# Replacements in a minibinder against a Chloroflexota phosphoribosyltransferase

The starting design is a helical minibinder of 74 residues, modelled against a phosphoribosyltransferase from Chloroflexota. It rests on the target through helices 3 and 4 and the loop leading into helix 3. All structures and outcomes here come from computer prediction, and none from an experiment.

Target sequence, possibly a single domain of the protein: MEKIYLSWQDVERLIVAVIPQLKKQTVDIVLAITRGGIIPGGIIAERLGVLNALVASVDFYSDEAYNLDLPVFMQFPGDNLLQGKRVLIVDDLWDKGREVTAVKERVEQAGGSVSTFVMHYKPHRSIFPDTAPDFYTAITKDWIIYPWELDKNALFGVG

Starting binder sequence: SELDELYARLIAYAKGGKDDEEKLDAILQEIFEAIASDPNPVRQRSRLADIVDAYFTPEEADAIFEAQYNFLQQ

A model of the two together, with the target as the first chain:
Amino acid sequence: MEKIYLSWQDVERLIVAVIPQLKKQTVDIVLAITRGGIIPGGIIAERLGVLNALVASVDFYSDEAYNLDLPVFMQFPGDNLLQGKRVLIVDDLWDKGREVTAVKERVEQAGGSVSTFVMHYKPHRSIFPDTAPDFYTAITKDWIIYPWELDKNALFGVG
Amino acid sequence: SELDELYARLIAYAKGGKDDEEKLDAILQEIFEAIASDPNPVRQRSRLADIVDAYFTPEEADAIFEAQYNFLQQ
């Protein structure tokens, strides 16, 4: 396993490679999972001509009494915005897959239909053996560092 | 529970120097089987993943995740 630093141009290439496939379906809403999905989601919404770009923010909390990990949505669109809509969920990476899976289920509960996109997929690390993202650009075992995750410590010592 | 005890054994192995791969393989096999029988295997895989990431190097963790993936493909 290696640490791989992506440039902004690498990110653009990863996204552009999948755009022809995404254009074969109708997308009413791009729903970006914060934070890693925001920039890819914005690019995809622009390239597909989707005006309705929304965000979801989710964390997880353990409920030992029911043997459950429960999603907590700090931000999520109202159900009326999703009802009957074709929603493309966008994130940067499917590692364990918790975030994309929880957002998908919540959109479906609201009456939306879902496709999922990530740039990188790690099937060996996924906790969901029977599912995968509907679209992904690459499978990897490496540690990907996206350009928006830039080392903020690089500002130390600059003055 | 059985999984709580198995996770404690895995943590103890990691703290004990990680010097017996056959012991690790045996602990992991018991964990994978117990997860498969658990009422909520997704939650238990999530717990295992958190423990592995906390106590093992990235390379060691990746090998453990690959072993789990191979177990799930059977």

The binder's loop and the start of helix 3 meet the target around N67. Helix 3 also runs past target I127 to P129 and reaches the basic target residues K96, R98 and R125. Helix 4 lies along target P123 to R125, with further contacts to target M1, P129 and K141.

Each variant is made from, and compared with, the best design so far, called the reference. Residues belong to the binder unless marked as the target's.

## Variant 1

Q: What follows from Q68R, in helix 4?

A: A predicted gain. Q68 has no lasting contact with the target, whereas the longer arginine hydrogen-bonds to the backbone of target R125. Helix 3 also changes partners: S46 gains a hydrogen bond to target K96, while A49 and D53 lose contacts with that lysine and D50 loses its salt bridge to target R98. The new backbone bond plausibly outweighs those losses. Q68R joins the reference.

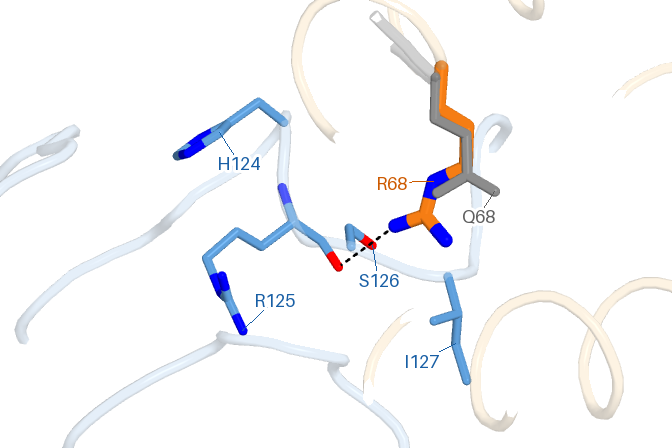
Q68R near target H124, R125, S126 and I127, with the old side chain in gray, the new one in orange and target residues in blue. The close-ups each come from a single predicted structure, whose polar contacts are dashed; the description keeps to bonds found in a majority of the models.

## Variant 2

Q: How do P58M and Y69F, both in helix 4, fare together?

A: Predicted affinity is much lower. M58 keeps the proline's contact with target M1 and adds target W143. F69 lies against target P123 and H124, as the tyrosine does. In helix 3, the contacts lost in variant 1 return, and the bond from S46 to target K96 disappears. These changes do not readily explain so large a loss, and neither replacement can be blamed alone. The reference stands.

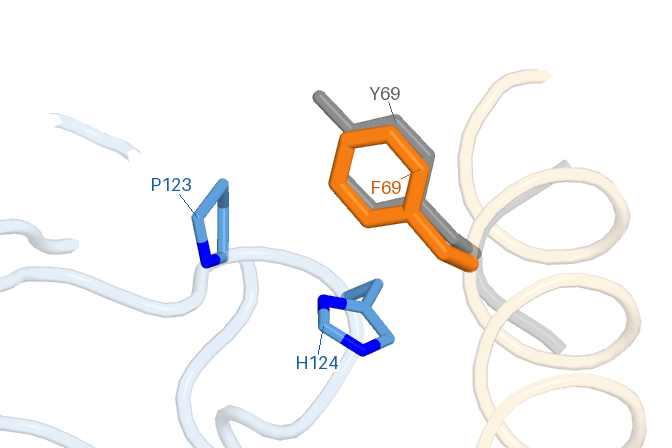
Y69F beside target P123 and H124.

## Variant 3

Q: What is the effect of A49D, in helix 3?

A: It is predicted to be deleterious. The alanine only grazes target K96, and the aspartate rests against it without forming a salt bridge. A carboxylate here may shed water for little return, or repel the nearby D50 and D53. A49 stays.

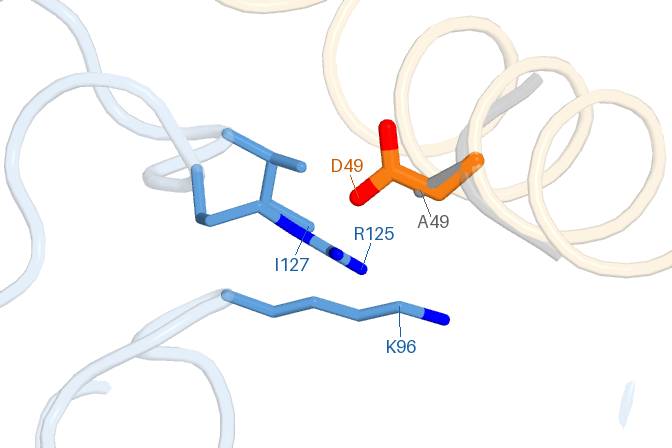
A49D with target K96, R125 and I127.

## Variant 4

Q: What happens with F65W, in helix 4?

A: The variant is far less likely to bind, by the model. Both rings lie against target H124 and R125, but contacts shift elsewhere. D38 and N40 lose their hydrogen bonds to target N67, and V42 leaves target I127. S46 gains bonds to target D69 and R98, and A49 meets target K96. The bulkier indole may nudge the whole binder out of its fit. It is not kept.

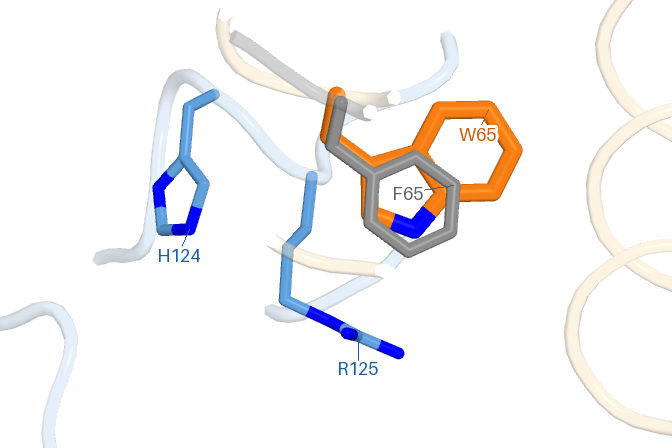
F65W against target H124 and R125.

## Variant 5

Q: How does R43G, early in helix 3, compare with the reference?

A: Predicted affinity is lower. R43 hydrogen-bonds to target S62, N67 and the L68 backbone, lies along target E64, and forms a salt bridge with target D69. Glycine retains only a faint touch on target L68. D38, N40 and Q44 also lose their bonds to target N67, although S46 gains one to target D69. The long, charged side chain seems to organize this polar patch, and it is retained.

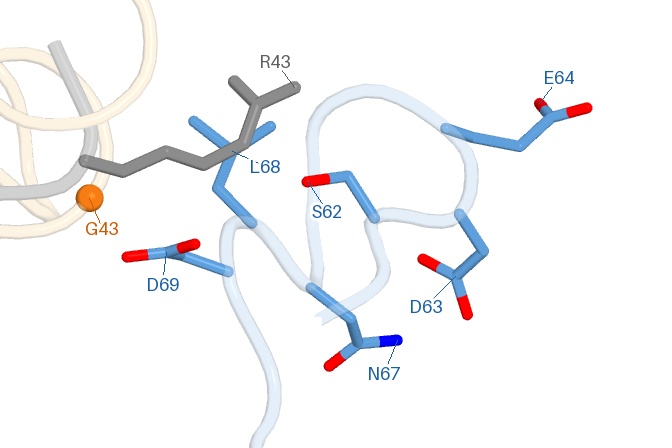
R43G among target S62, E64, N67, L68 and D69.

## Variant 6

Q: What does R45L do in helix 3?

A: It brings a large predicted loss. R45 lies against target I127 and P129 and donates a hydrogen bond to the I127 backbone. With leucine, the model cannot place the binder reliably, so the new contacts are unknown. Leucine offers nonpolar surface but no side-chain donor and less reach, which may account for the result. The reference is unchanged.

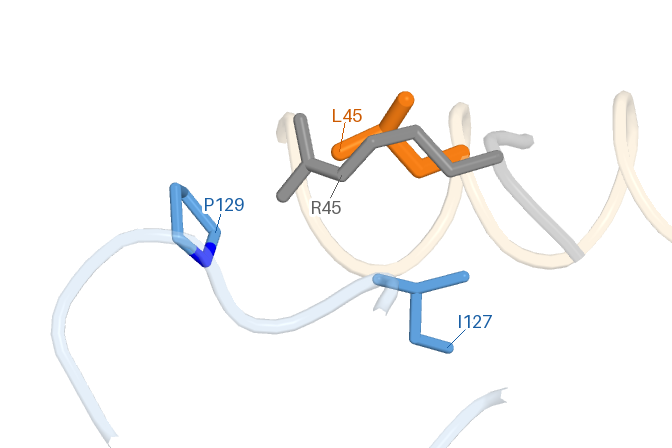
R45L near target I127 and P129.

## Variant 7

Q: What comes of D38N, in the loop before helix 3?

A: The binder is less likely to bind, by the model. Asparagine keeps the aspartate's hydrogen bond to target N67, but R43 loses its bond to target S62, and S46 its bond to target K96. The negative charge may help position the loop and the adjoining helix, though the contacts do not establish this. D38 remains.

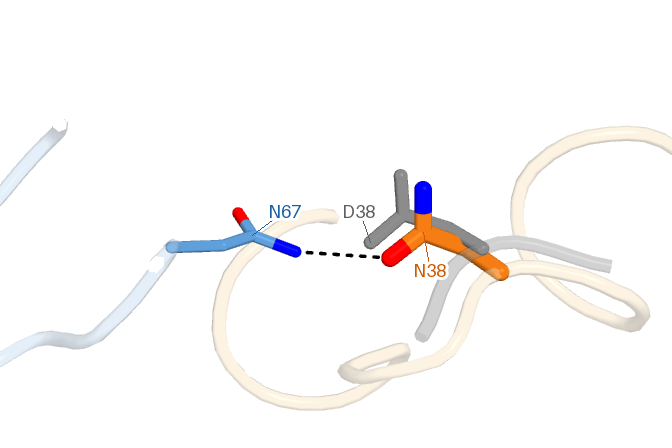
D38N beside target N67.

## Variant 8

Q: How does A36E, in helix 2, turn out?

A: It is predicted to be beneficial. Neither the alanine nor the glutamate makes a persistent contact with the target, so the interface offers no explanation. An effect on the binder's own helix or surface charge is possible. A36E is carried forward alongside Q68R.

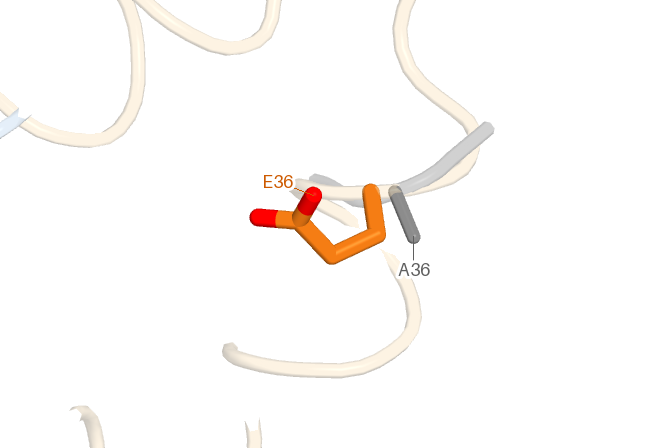
A36E, with no target residue close enough to be drawn.

## Variant 9

Q: What is the result of R45E, in helix 3?

A: Predicted affinity falls steeply. The model finds no dependable arrangement for the complex. Glutamate reverses the charge and cannot donate the hydrogen bond that arginine makes to the backbone of target I127. Together with R45L, this suggests that the position needs a long donor able to lie across target I127 and P129. R45 is kept.

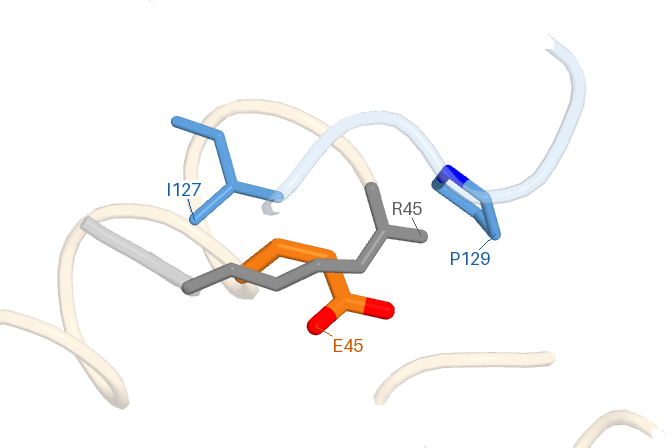
R45E near target I127 and P129.

## Variant 10

Q: How does the design respond to P58F, in helix 4?

A: The replacement is predicted to be neutral. Proline touches target M1, and phenylalanine extends that contact to target D142 and W143. The extra surface brings no evident benefit, perhaps because it lies at the rim of the interface. The reference keeps P58.

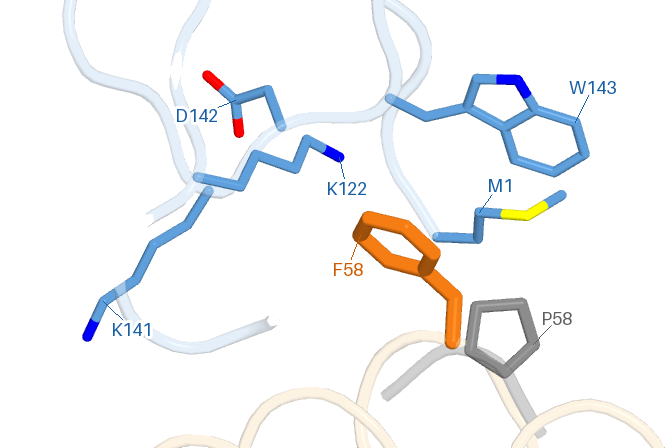
P58F with target M1, K141, D142 and W143.

## Variant 11

Q: What follows when V42T and L48F are combined in helix 3?

A: A large predicted loss. V42 nestles against target I127 and F128, while the more polar threonine keeps only the latter. Position 48 does not engage the target with either side chain. D38 and N40 lose target N67, and S46 trades target K96 for D69 and R98, although R43 gains a bond to the target N67 backbone. A hydroxyl may suit this nonpolar spot poorly, or F48 may disturb the binder's fold, and the pair cannot separate these causes. Both are dropped.

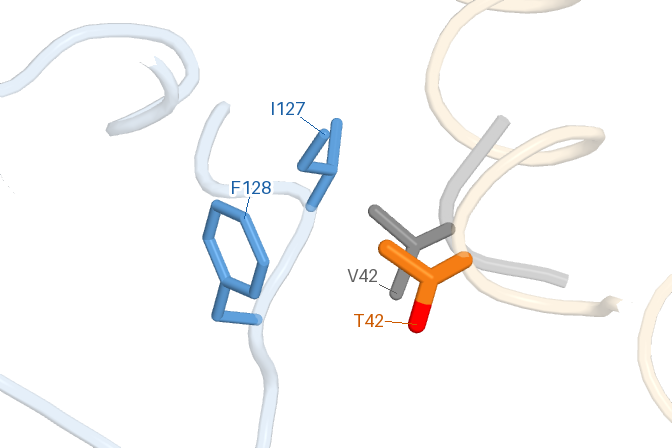
V42T beside target I127 and F128.

## Variant 12

Q: What about V42P, at the start of helix 3?

A: Predicted affinity is about the same. Proline preserves the valine's contacts with target I127 and F128, and S46 now touches target I127 too. A compact nonpolar side chain appears sufficient, and proline is often tolerated in the first turn of a helix. With no clear gain, V42 stays.

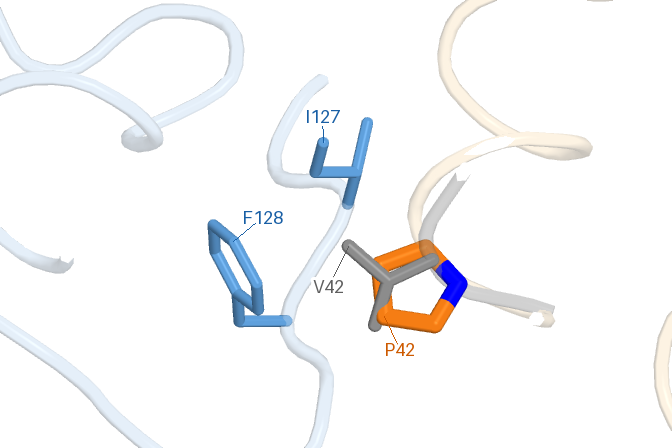
V42P beside target I127 and F128.

## Variant 13

Q: How do N40L, in the loop, and R43Q, in helix 3, perform together?

A: They are predicted to be strongly deleterious. N40 hydrogen-bonds to the backbone of target N67, whereas leucine merely brushes target L68. Q43 still meets target L68 and D69 and bonds to the D69 backbone, but lacks the arginine's salt bridge and its bonds to target S62 and N67. D38 and Q44 lose target N67 as well, and S46 moves from target K96 to D69.

New contacts from R47 to target N67 and from A49 to target K96 apparently cannot make up for the broken polar network. The share of each replacement is unknown, and neither is kept.

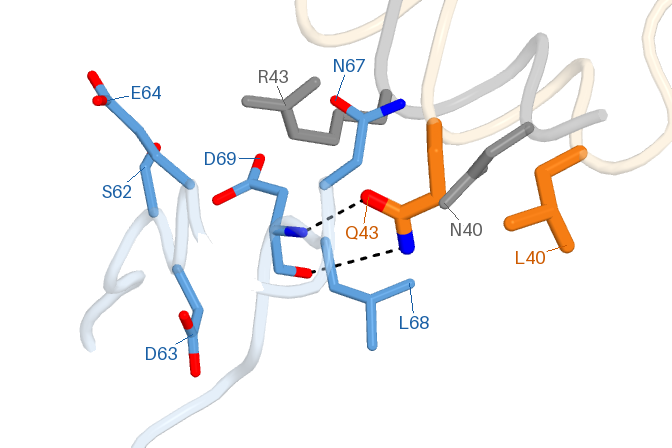
R43Q and N40L near target S62, E64, N67, L68 and D69.

## Variant 14

Q: What is the joint effect of F65L and Y69M, in helix 4?

A: Predicted affinity is higher. Compared with the aromatic residues, L65 keeps target R125 but gives up H124, and M69 keeps target H124 but gives up P123. D62 now rests against target H124 and forms a salt bridge with target R125, while R68 bonds to the backbone of target S126.

Slimmer, more flexible side chains may let helix 4 settle so that its polar residues reach their partners, which would also fit the loss with F65W. The credit belongs to the pair, and both enter the reference.

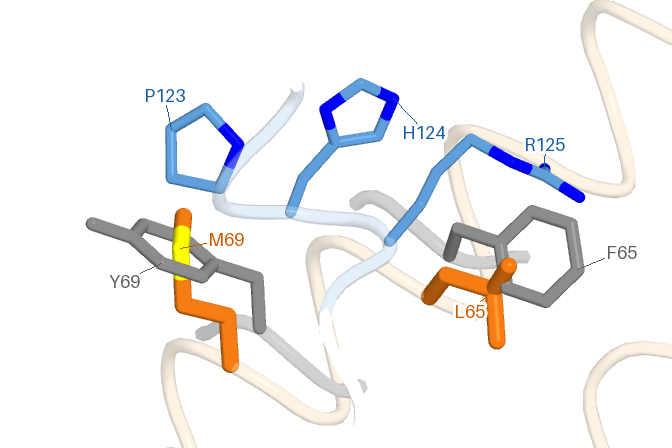
Y69M and F65L along target P123, H124 and R125.

## Variant 15

Q: What do R43S and D53L do together in helix 3?

A: They cause a large predicted loss, and the binder's position becomes uncertain. In the reference, R43 spans target E64 and N67 to D69, and D53 forms a salt bridge with target R125. Serine is probably too short to cover that patch, and leucine cannot pair with a charge. Either or both may be responsible, so the reference is left as it is.

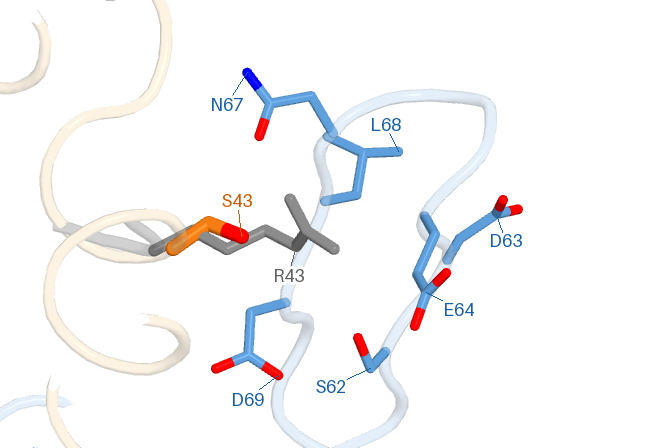
R43S near target E64, N67, L68 and D69, with the variant laid onto the earlier design's pose.

## Variant 16

Q: How do N40D, in the loop, and D50Q, in helix 3, turn out?

A: The variant is much less likely to bind, by the model. No trustworthy complex emerges. In the reference, N40 bonds to the backbone of target N67, and D50 forms a salt bridge with target K96. Aspartate lacks the amide's hydrogen-bond donor, and glutamine removes the charge facing the lysine. Either could matter, and neither replacement is adopted.

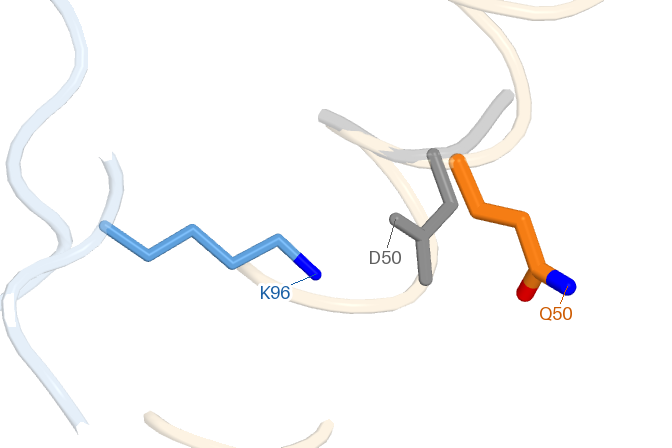
D50Q near target K96, with the variant laid onto the earlier design's pose.

## Variant 17

Q: What happens with S46N, in helix 3?

A: Predicted affinity is far lower. S46 sits against target K96 and I127 and hydrogen-bonds to the lysine. With asparagine, the model no longer settles on a convincing placement. Since the amide can also form hydrogen bonds, its greater size or different geometry is the likelier problem. S46 is retained.

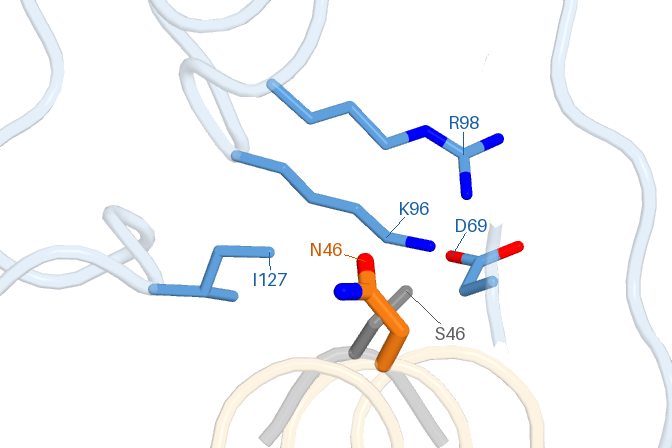
S46N among target D69, K96, R98 and I127, with the variant laid onto the earlier design's pose.

## The best design and what the target favors

The best design is variant 14, which carries A36E, F65L, Q68R and Y69M. It shows a large predicted gain over the start, and the model is confident of its interface.

Final binder sequence: SELDELYARLIAYAKGGKDDEEKLDAILQEIFEAIESDPNPVRQRSRLADIVDAYFTPEEADAILEARMNFLQQ

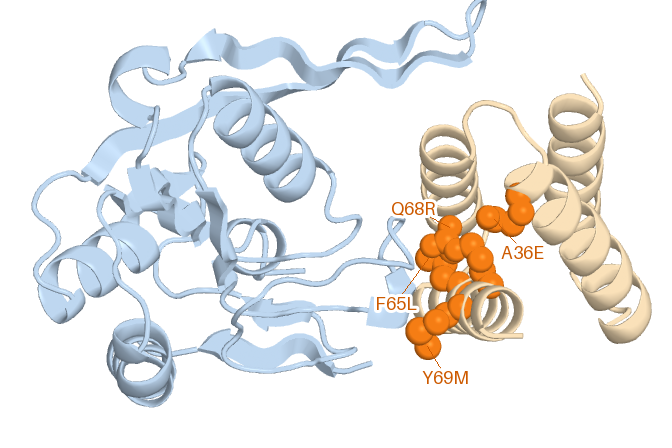
The whole final complex, with the target in pale blue, the binder in pale orange and side chains that differ from the start as orange spheres.

Around target N67, the predictions favor a polar network of D38, N40, Q44 and the long, basic R43. Beside target I127 to P129, they favor a compact nonpolar residue at 42, either valine or proline, and arginine at 45 to reach the backbone. Near target K96, the small S46 and A49 are preferred. The acidic D50 and D53 pair with target K96 and R125, although neither is tested alone.

Along target H124 to S126, the predictions favor leucine at 65 together with methionine at 69, arginine at 68 as a backbone donor, and D62 as a partner for target R125. E66 and L72 meet target K141 and P129 but are never varied. Away from the interface, glutamate is favored at 36 for reasons the contacts do not reveal.

The predictions argue against shortening R43, putting leucine or glutamate at 45, neutralizing D38, adding an acid at 49, or introducing asparagine at 46 or tryptophan at 65. Extra contact alone, as with phenylalanine at 58, brings no predicted gain.